Side-chain substitutions in a minibinder against TagF

The target is the type VI secretion system-associated protein TagF from Pseudomonadota: MDQQLTGFFGKVPSHGDFVSRRLPEAFLRPWDTWLQNGLQHSRERLGERWLEVYLCSPVWRFALAAGVCGKQGWAGVMLPSVDRVGRYFPLTVAVASEDVPLFARLEQDGEWYAQVERLALSTLVEGFTMTAFDSALRALPPPSPLIRGEEGAAAGHSLFWTEGSPLLAPSTVDVAGLPGASTFVDMLAGRSQV

The starting design is a 92-residue minibinder: MLKDVILLNIEVVKSIIGGVSDEEIEEKIEEVKEIVENGLSEEALEKLDELIQELLDRGFSLGETKRGYERYIYFSAALMLNVAVNYVRHNR

Modelled complex:
């Protein structure tokens, strides 16, 4: 049984610089590059509306196949956040995931994702401490082992899903690699399809 | 102008919460707004902190499977207030 402890990366209101624990460079390098490029593009596209859209953007749950961010798969959440000095950057909470179909995470692991979301959102509360947060993440059981079903995930794909936000209806994104810049903007702002 | 930053942010939060028609939270938002209008005291900041916690608690009380969309409205409101409070604490 492979055990991985849940780690995190990004910004939290209580700290003045990036915080990061237990996420290897193979995950962080492509992930950070993706976020930096996506945020930059969204600022260019949304202009004066950027901050309102960003702060209203949803918590995204995700599952990454092996090959998207290094050789391991990943399960986690990302949500809009900010550091103590007012610089905006998402908080990501994630754990290495065994090689299972990505849609199985969406369909079967809701309780794990809800616990991760609750812990991530606790960063917004007065009295938050990094020590308590880190301890809670280290104690978090990994996502449940999934019953092998039919292959549902494409190798090298990422799956993001959310129940929505003030600006975005419930959505699912399934793409090769990480979402491109235009899709990233849609993940913040939504897109009128009707 | 720090007070104005908070008050503008509270108006945005009130608009967002209007989307879930939560009269109890709307009344608490108005109560906190009135306190802030009277000054950015430590009491005002403490009331803002309490409102942030209550918004999160309300979102979590809806449960995972019942009203997921509404849950995230509460979370967005909490983040917006946190950003404003954080800004004020950093710049005062």
């Amino acid at each position: 049984m492979d055990q991985q402890l849940t780690g995190f990366f990004g910004k939290v209101p209580s700290h003045g610089d990036f915080v990061s624990r237990r996420l290897p460079e193979a995950f962080l390098r492509p992930w950070d590059t993706w976020l930096q490029n996506g945020l930059q593009h969204s600022r260019e596209r949304l202009g004066e509306r950027w901050l309102e859209v960003y702060l209203c953007s949803p918590v995204w749950r995700f599952a990454l196949a092996a090959g998207v961010c290094g050789k391991q798969g990943w399960a986690g959440v990302m949500l809009p956040s900010v550091d103590r000095v007012g610089r905006y950057f998402p908080l990501t909470v994630a754990v290495a995931s065994e090689d299972v179909p990505l849609f199985a995470r969406l369909e079967q692991d809701g309780e794990w994702y809800a616990q991760v979301e609750r812990l991530a959102l606790s960063t917004l509360v007065e009295g938050f401490t990094m020590t308590a947060f880190d301890s809670a993440l280290r104690a978090l059981p990994p996502p449940s082992p999934l019953i092998r079903g039919e292959e549902g995930a494409a190798a090298g794909h990422s799956l993001f899903w959310t129940e929505g936000s003030p600006l975005l209806a419930p959505s699912t994104v399934d793409v090769a690699g990480l979402p491109g810049a235009s899709t990233f903007v849609d993940m913040l702002a939504g897109r009128s399809q009707v | 102008m720090l007070k104005d930053v908070i008050l503008l942010n509270i108006e945005v939060v009130k608009s967002i919460i209007g989307g879930v028609s939560d009269e109890e939270i709307e009344e608490k938002i108005e109560e906190v707004k009135e306190i802030v209008e009277n000054g950015l005291s430590e009491e005002a900041l403490e009331k803002l902190d309490e409102l942030i916690q209550e918004l999160l608690d309300r979102g979590f009380s809806l449960g995972e499977t019942k009203r997921g969309y509404e849950r995230y409205i509460y979370f967005s409101a909490a983040l917006m207030l946190n950003v404003a409070v954080n800004y004020v604490r950093h710049n005062r």

The site combines target helices bearing L55, L121 and L124 with loops bearing P80, V82, V85 and P166. Charged target residues, including R61, E117, R118 and E163, accompany these nonpolar groups. The binder meets them mainly through helices 3 and 4.

All structures and changes in binding described here are computed, and none has been confirmed by measurement. Each candidate is made from, and compared with, the best design so far, called the reference. Substitutions are always in the binder, and target residues are identified as such.

The first candidate combines Q53Y and F60E in helix 3 with H90M in helix 4, and is predicted to bind far more weakly than the start. Originally, Q53 rests on target V125, F60 on target R118 and L121, and H90 on target V85. The candidate has no reliable pose, so its contacts cannot be compared.

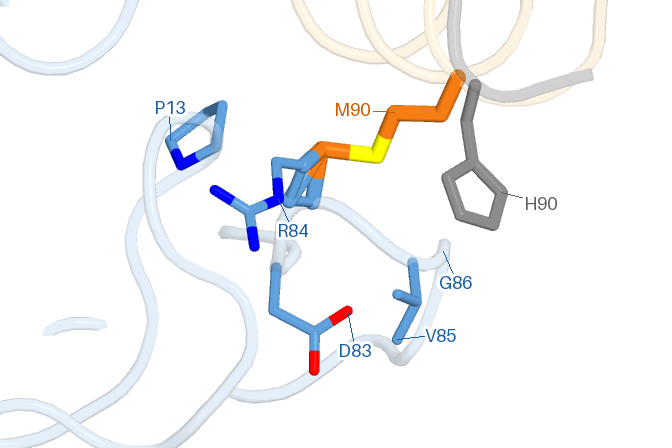
H90M near target R84 and V85, with the old side chain gray, the new one orange and target residues blue. In every panel, a dashed line is a polar contact in that particular model; the text follows the consensus of the predictions, so the two can differ.

Pairing I52A in helix 3 with the loop substitution E64I looks, in prediction, like a large step backward. I52 only grazes target L124, while E64 forms a salt bridge with target R61 that isoleucine cannot make. No dependable pose emerges to show which change matters.

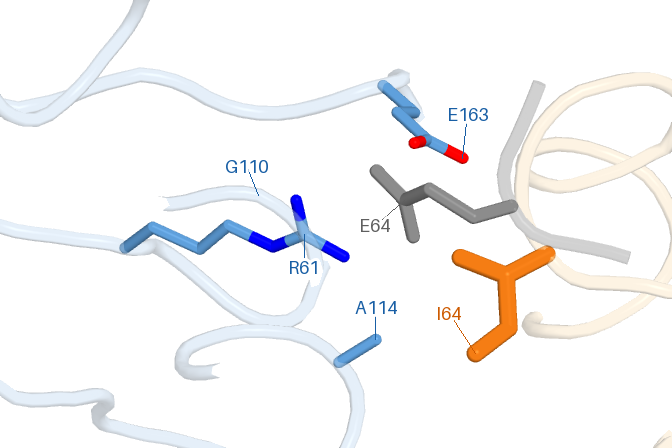
E64I near target R61 and E163.

N9Y and I16F in helix 1, together with Y72F in helix 4, are expected to be strongly detrimental to binding. In a shifted pose, Y9 gains target L55 and F16 packs more fully against target C56 and P166. However, F72 lacks the tyrosine hydroxyl and loses the hydrogen bond to target E117, which may outweigh the added packing.

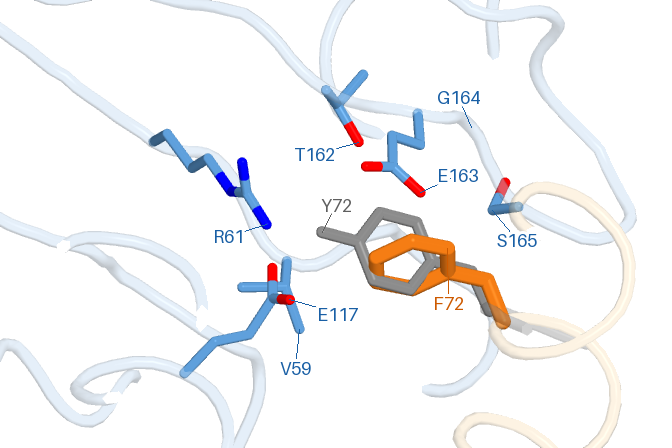
Y72F among target V59, E117 and E163.

Benchmarked against the reference, I73F in helix 4 ranks higher for predicted binding. Isoleucine touches only target P166, whereas phenylalanine also reaches target S165. Aromatic rings pack well against proline, and the broader face probably covers this loop better. This candidate becomes the reference.

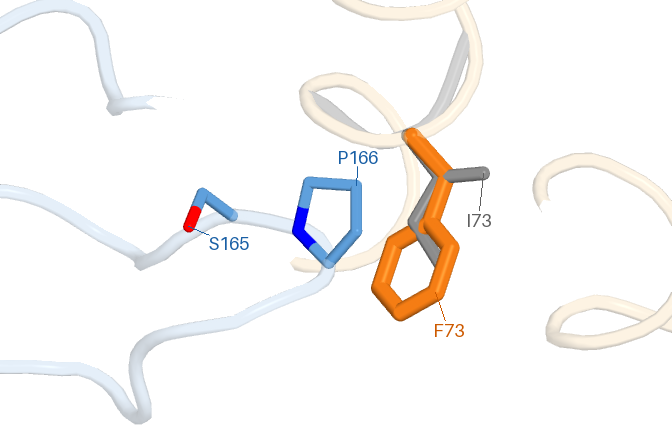
I73F beside target S165 and P166.

Versus that reference, F60E alone is predicted to give a much weaker binder. Glutamate forms a salt bridge with target R118 but gives up the ring's contact with target L121. An exposed ion pair apparently does not repay the loss of nonpolar packing.

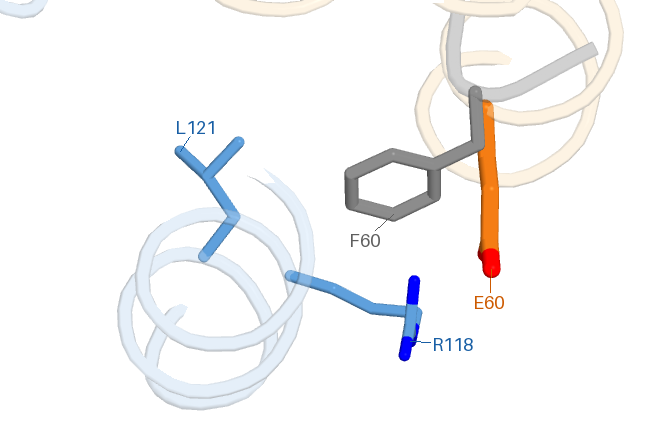
F60E beside target R118 and L121.

D49I in helix 3, combined with the reversion F73I, is modelled as a large setback. I49 still touches target E126 and removes a like-charge pairing, but I73 loses target S165. The result agrees with the earlier preference for a ring at 73, although D49I may contribute.

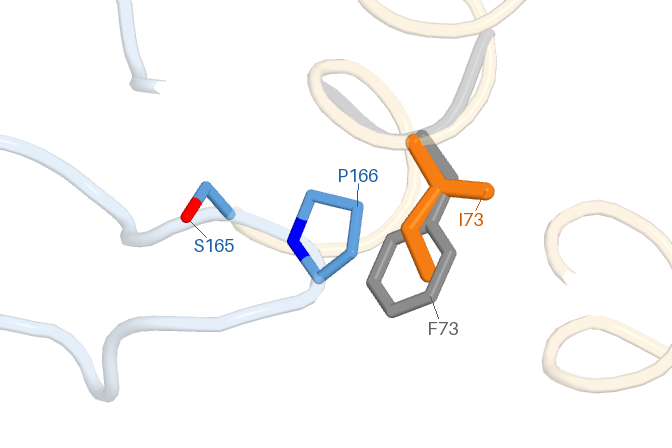
F73I beside target S165 and P166.

I52V, Y69K and Y72F together are expected to harm binding severely. In the reference, I52 skims target L124 and Y69, in helix 4, skims target E163, while Y72 packs on target V59 and hydrogen-bonds to target E117. Losing that bond is again a plausible cause, but the candidate has no trustworthy pose.

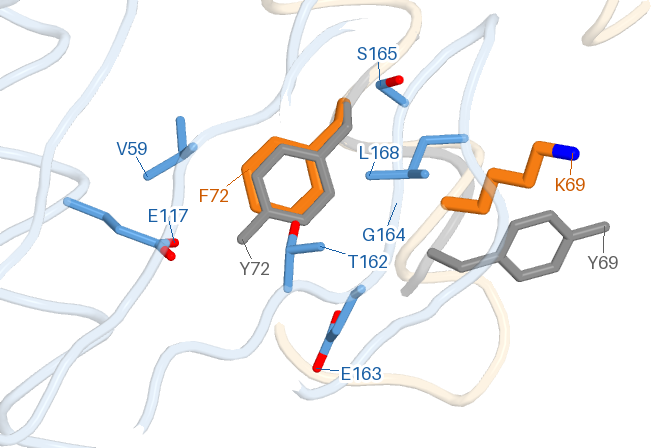
Y72F and Y69K near target V59, E117 and E163.

V83I in helix 4 ranks far below the reference for computed binding. Valine fits against target L55, V82 and Y88, but with isoleucine the pose shifts and the residue keeps no steady contact. The longer beta-branched side chain may be the wrong shape for this spot.

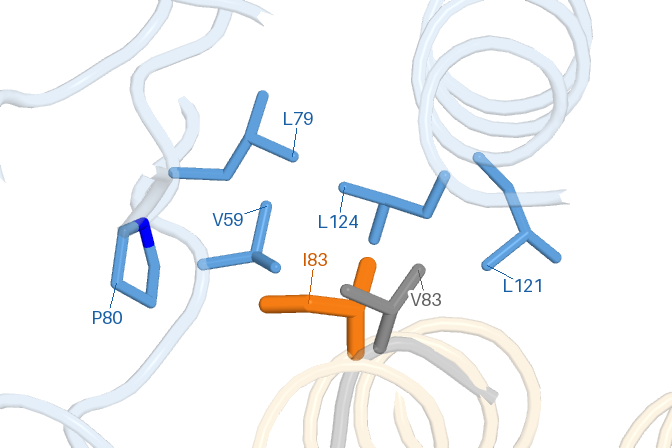
V83I near target P80, L121 and L124, with the old binder laid onto the new pose.

The candidate carrying Q53E, G63S and H90F is predicted to bind more strongly than the reference. Position 53 stays on target V125, position 90 stays on target V85, and position 63 in helix 3 makes no lasting contact before or after. Phenylalanine may suit the nonpolar valine better than histidine does, but the contacts do not explain the gain. All three substitutions enter the reference.

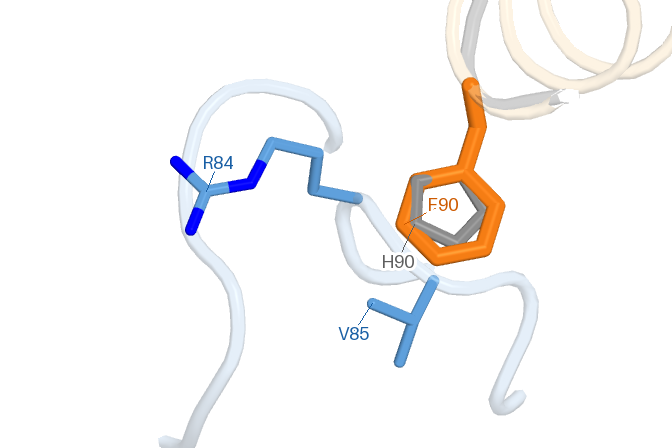
H90F beside target R84 and V85.

E53Y looks, by computation, like an even exchange. Tyrosine lies against target V125 as glutamate does, suggesting that this contact tolerates quite different side chains. The reference keeps E53.

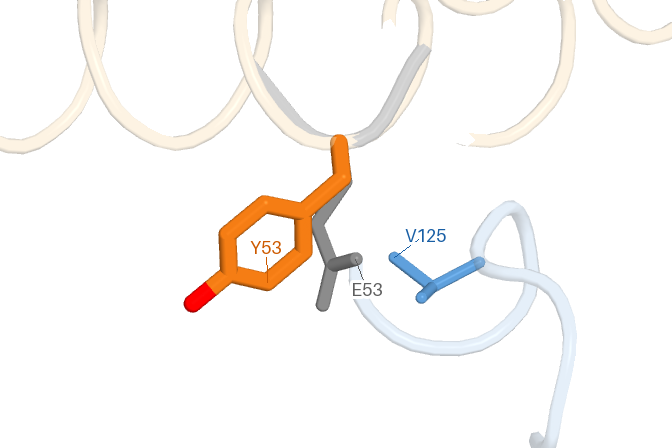
E53Y beside target V125.

F60Y and E64H, with A78R in helix 4, are expected to be highly detrimental to binding. They add a hydroxyl to the ring on target L121, remove the charge paired with target R61, and put a long cation where alanine brushes target L124. Any of these could be costly, and no reliable pose distinguishes them.

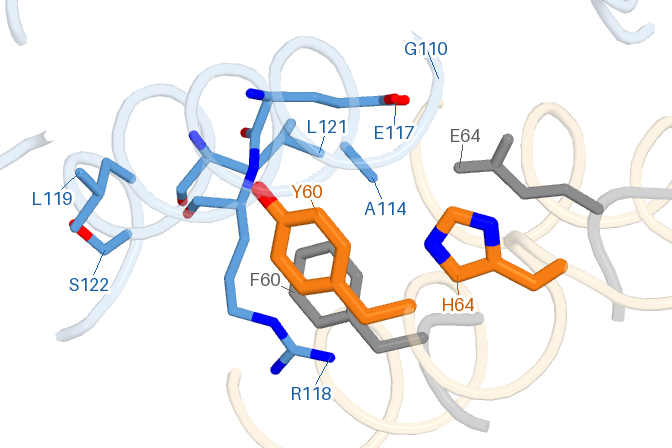
F60Y and E64H near target E117, R118 and L121, with the candidate laid onto the earlier design's pose.

Set against the reference, D49R with R71Y and L79F in helix 4 ranks far lower for predicted binding. Locally, the contacts seem favorable: R49 pairs with target E126, Y71 removes a positive charge near target R61, and F79 adds target S81 to leucine's contacts with target L55, P80 and L124. Elsewhere, E64 loses its salt bridge and I52 and E53 lose their packing, so the larger residues may disturb how the binder sits.

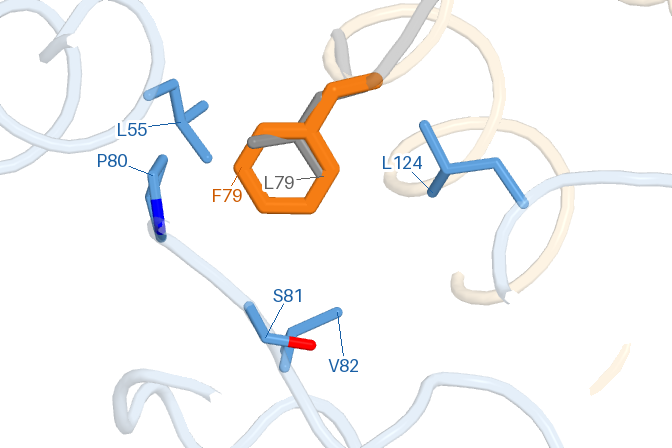
L79F among target L55, P80, S81 and L124.

Compared with the reference, F73I with F75V is predicted to be much the weaker binder. The two helix 4 rings cover target P166 and L121, respectively, and their replacement leaves no convincing pose. The smaller, branched side chains probably cover these surfaces poorly, though the effect of F75V is not isolated.

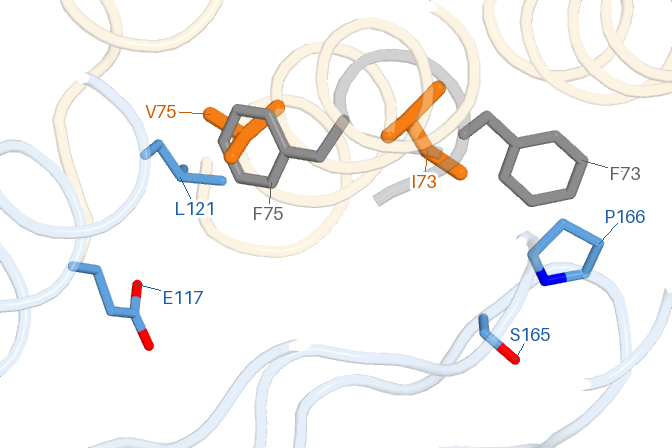
F75V and F73I near target L121 and P166.

I16L with I52Y appears in the modelling as a large step backward. L16 packs more fully on target C56 and P166, while Y52 trades packing on target L124 for a hydrogen bond to its backbone and contact with target E126. Meanwhile E53 leaves target V125 and approaches the like charge of target E126, and E64 loses its salt bridge. These indirect changes may outweigh the new contacts.

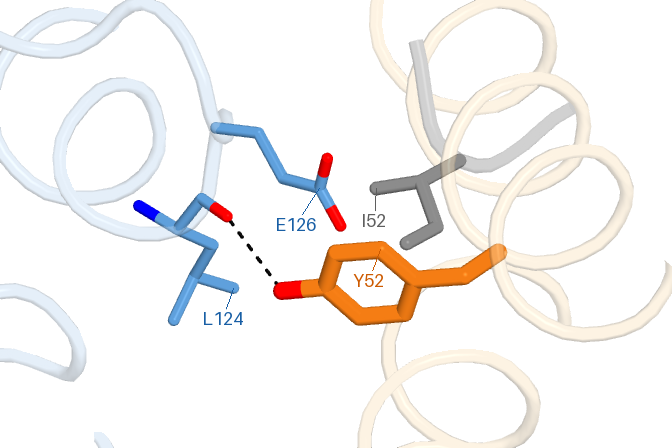
I52Y beside target L124 and E126.

F73W is expected to be about neutral for binding. Tryptophan keeps target P166 and reaches target S165, which phenylalanine does not in this reference, while E64 loses its pairing with target R61. Either ring seems adequate, and F73 is retained.

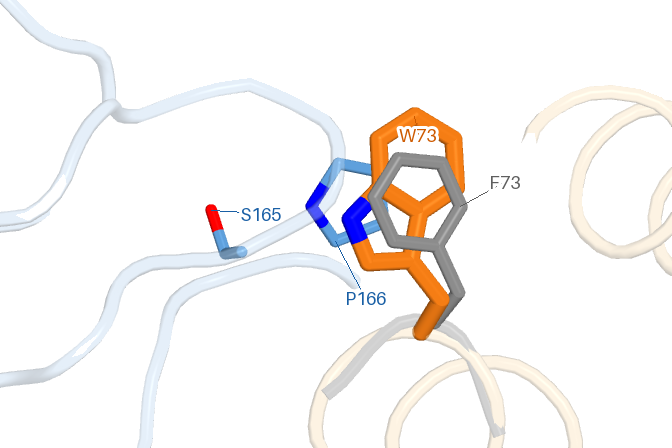
F73W beside target S165 and P166.

Benchmarked against the reference, N82I with V83W in helix 4 ranks higher for computed binding. I82 keeps target P13 and L124 but forfeits asparagine's hydrogen bond to the latter's backbone. W83 keeps target L55 and V82, leaves target Y88, and reaches target L51 and G86, hydrogen-bonding to the glycine backbone. A flat indole with an NH donor may thus fit where isoleucine at 83 does not, although the credit belongs to the pair. Both substitutions enter the reference.

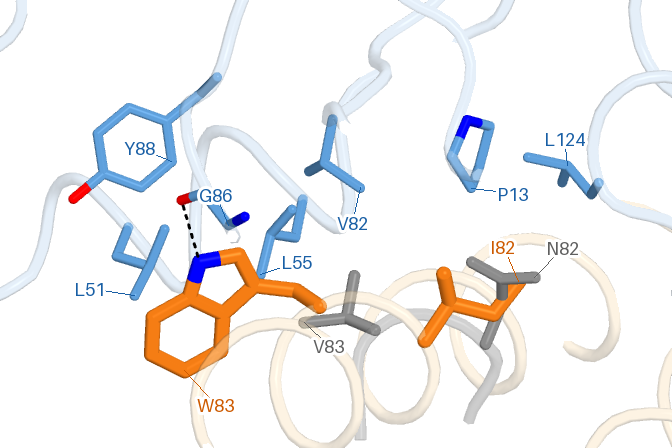
V83W and N82I among target P13, L51, L55, G86 and L124.

Versus the reference, R71K with F90D is predicted to be about as good a binder. Lysine keeps the salt bridge to target E117, losing both the one to target E163 and the like-charge contact with target R61. Aspartate still touches target V85, which suggests that position 90 need not be aromatic. The reference is unchanged.

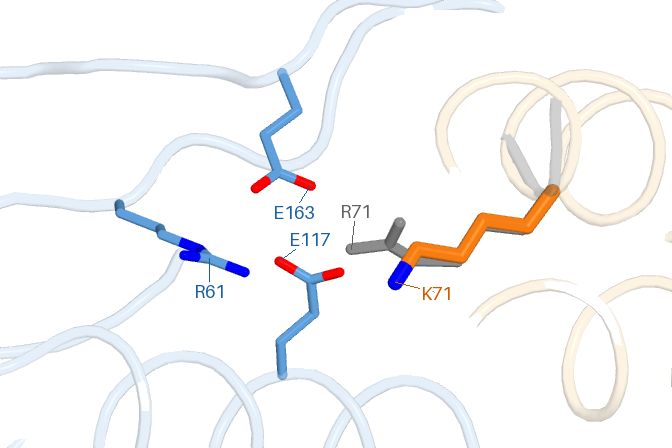
R71K near target R61, E117 and E163.

The loop substitutions E64S and K66E, combined with W83F, look like a large loss in predicted binding. Neither loop position holds the target steadily before or after. In a shifted pose, F83 moves onto target P80 and S81 and loses target L51 and G86, including the hydrogen bond. This points to the indole's importance, without excluding an effect of the loop.

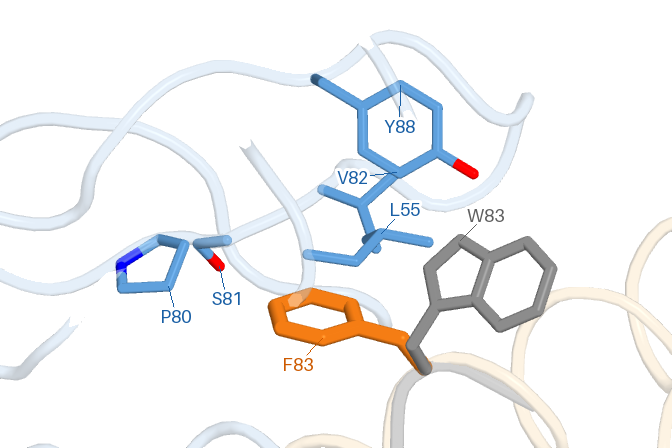
W83F near target L55, P80, S81 and V82, with the old binder laid onto the new pose.

The best design overall carries Q53E, G63S, I73F, N82I, V83W and H90F. Its interface is modelled with confidence, and it ranks far above the start for predicted binding.

Its sequence is: MLKDVILLNIEVVKSIIGGVSDEEIEEKIEEVKEIVENGLSEEALEKLDELIEELLDRGFSLSETKRGYERYFYFSAALMLIWAVNYVRFNR

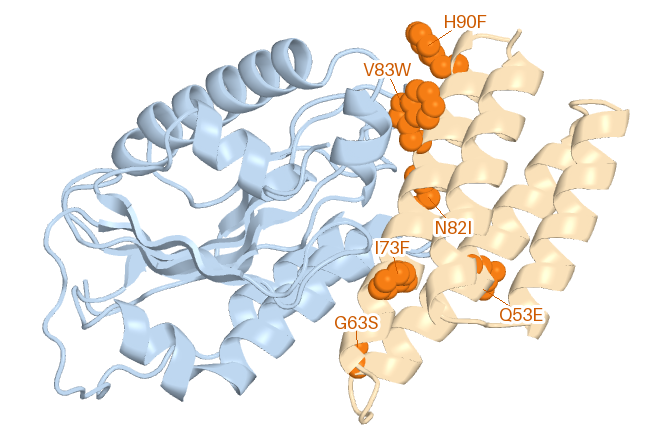
The whole complex, with the target pale blue, the binder pale orange and side chains that differ from the start as orange spheres.

Against TagF, the predictions favor a largely nonpolar face on helix 4, supported by helix 3. The clearest preferences are phenylalanine at 60, against target R118 and L121, and an aromatic ring at 73, against target P166. Combined substitutions also support tryptophan at 83 reaching the backbone of target G86, alongside isoleucine at 82, and tyrosine at 72 hydrogen-bonding to target E117. More tentatively, they favor keeping F75 on target L121 and L79 on target L55 and P80. Positions 53 and 90 appear tolerant, and 71 seems to accept arginine or lysine.

The predictions disfavor glutamate at 60, isoleucine at 73 or 83, and combinations that remove the hydrogen-bonding groups of Y72 or W83. They also discourage adding a salt bridge or extra bulk at the expense of existing packing.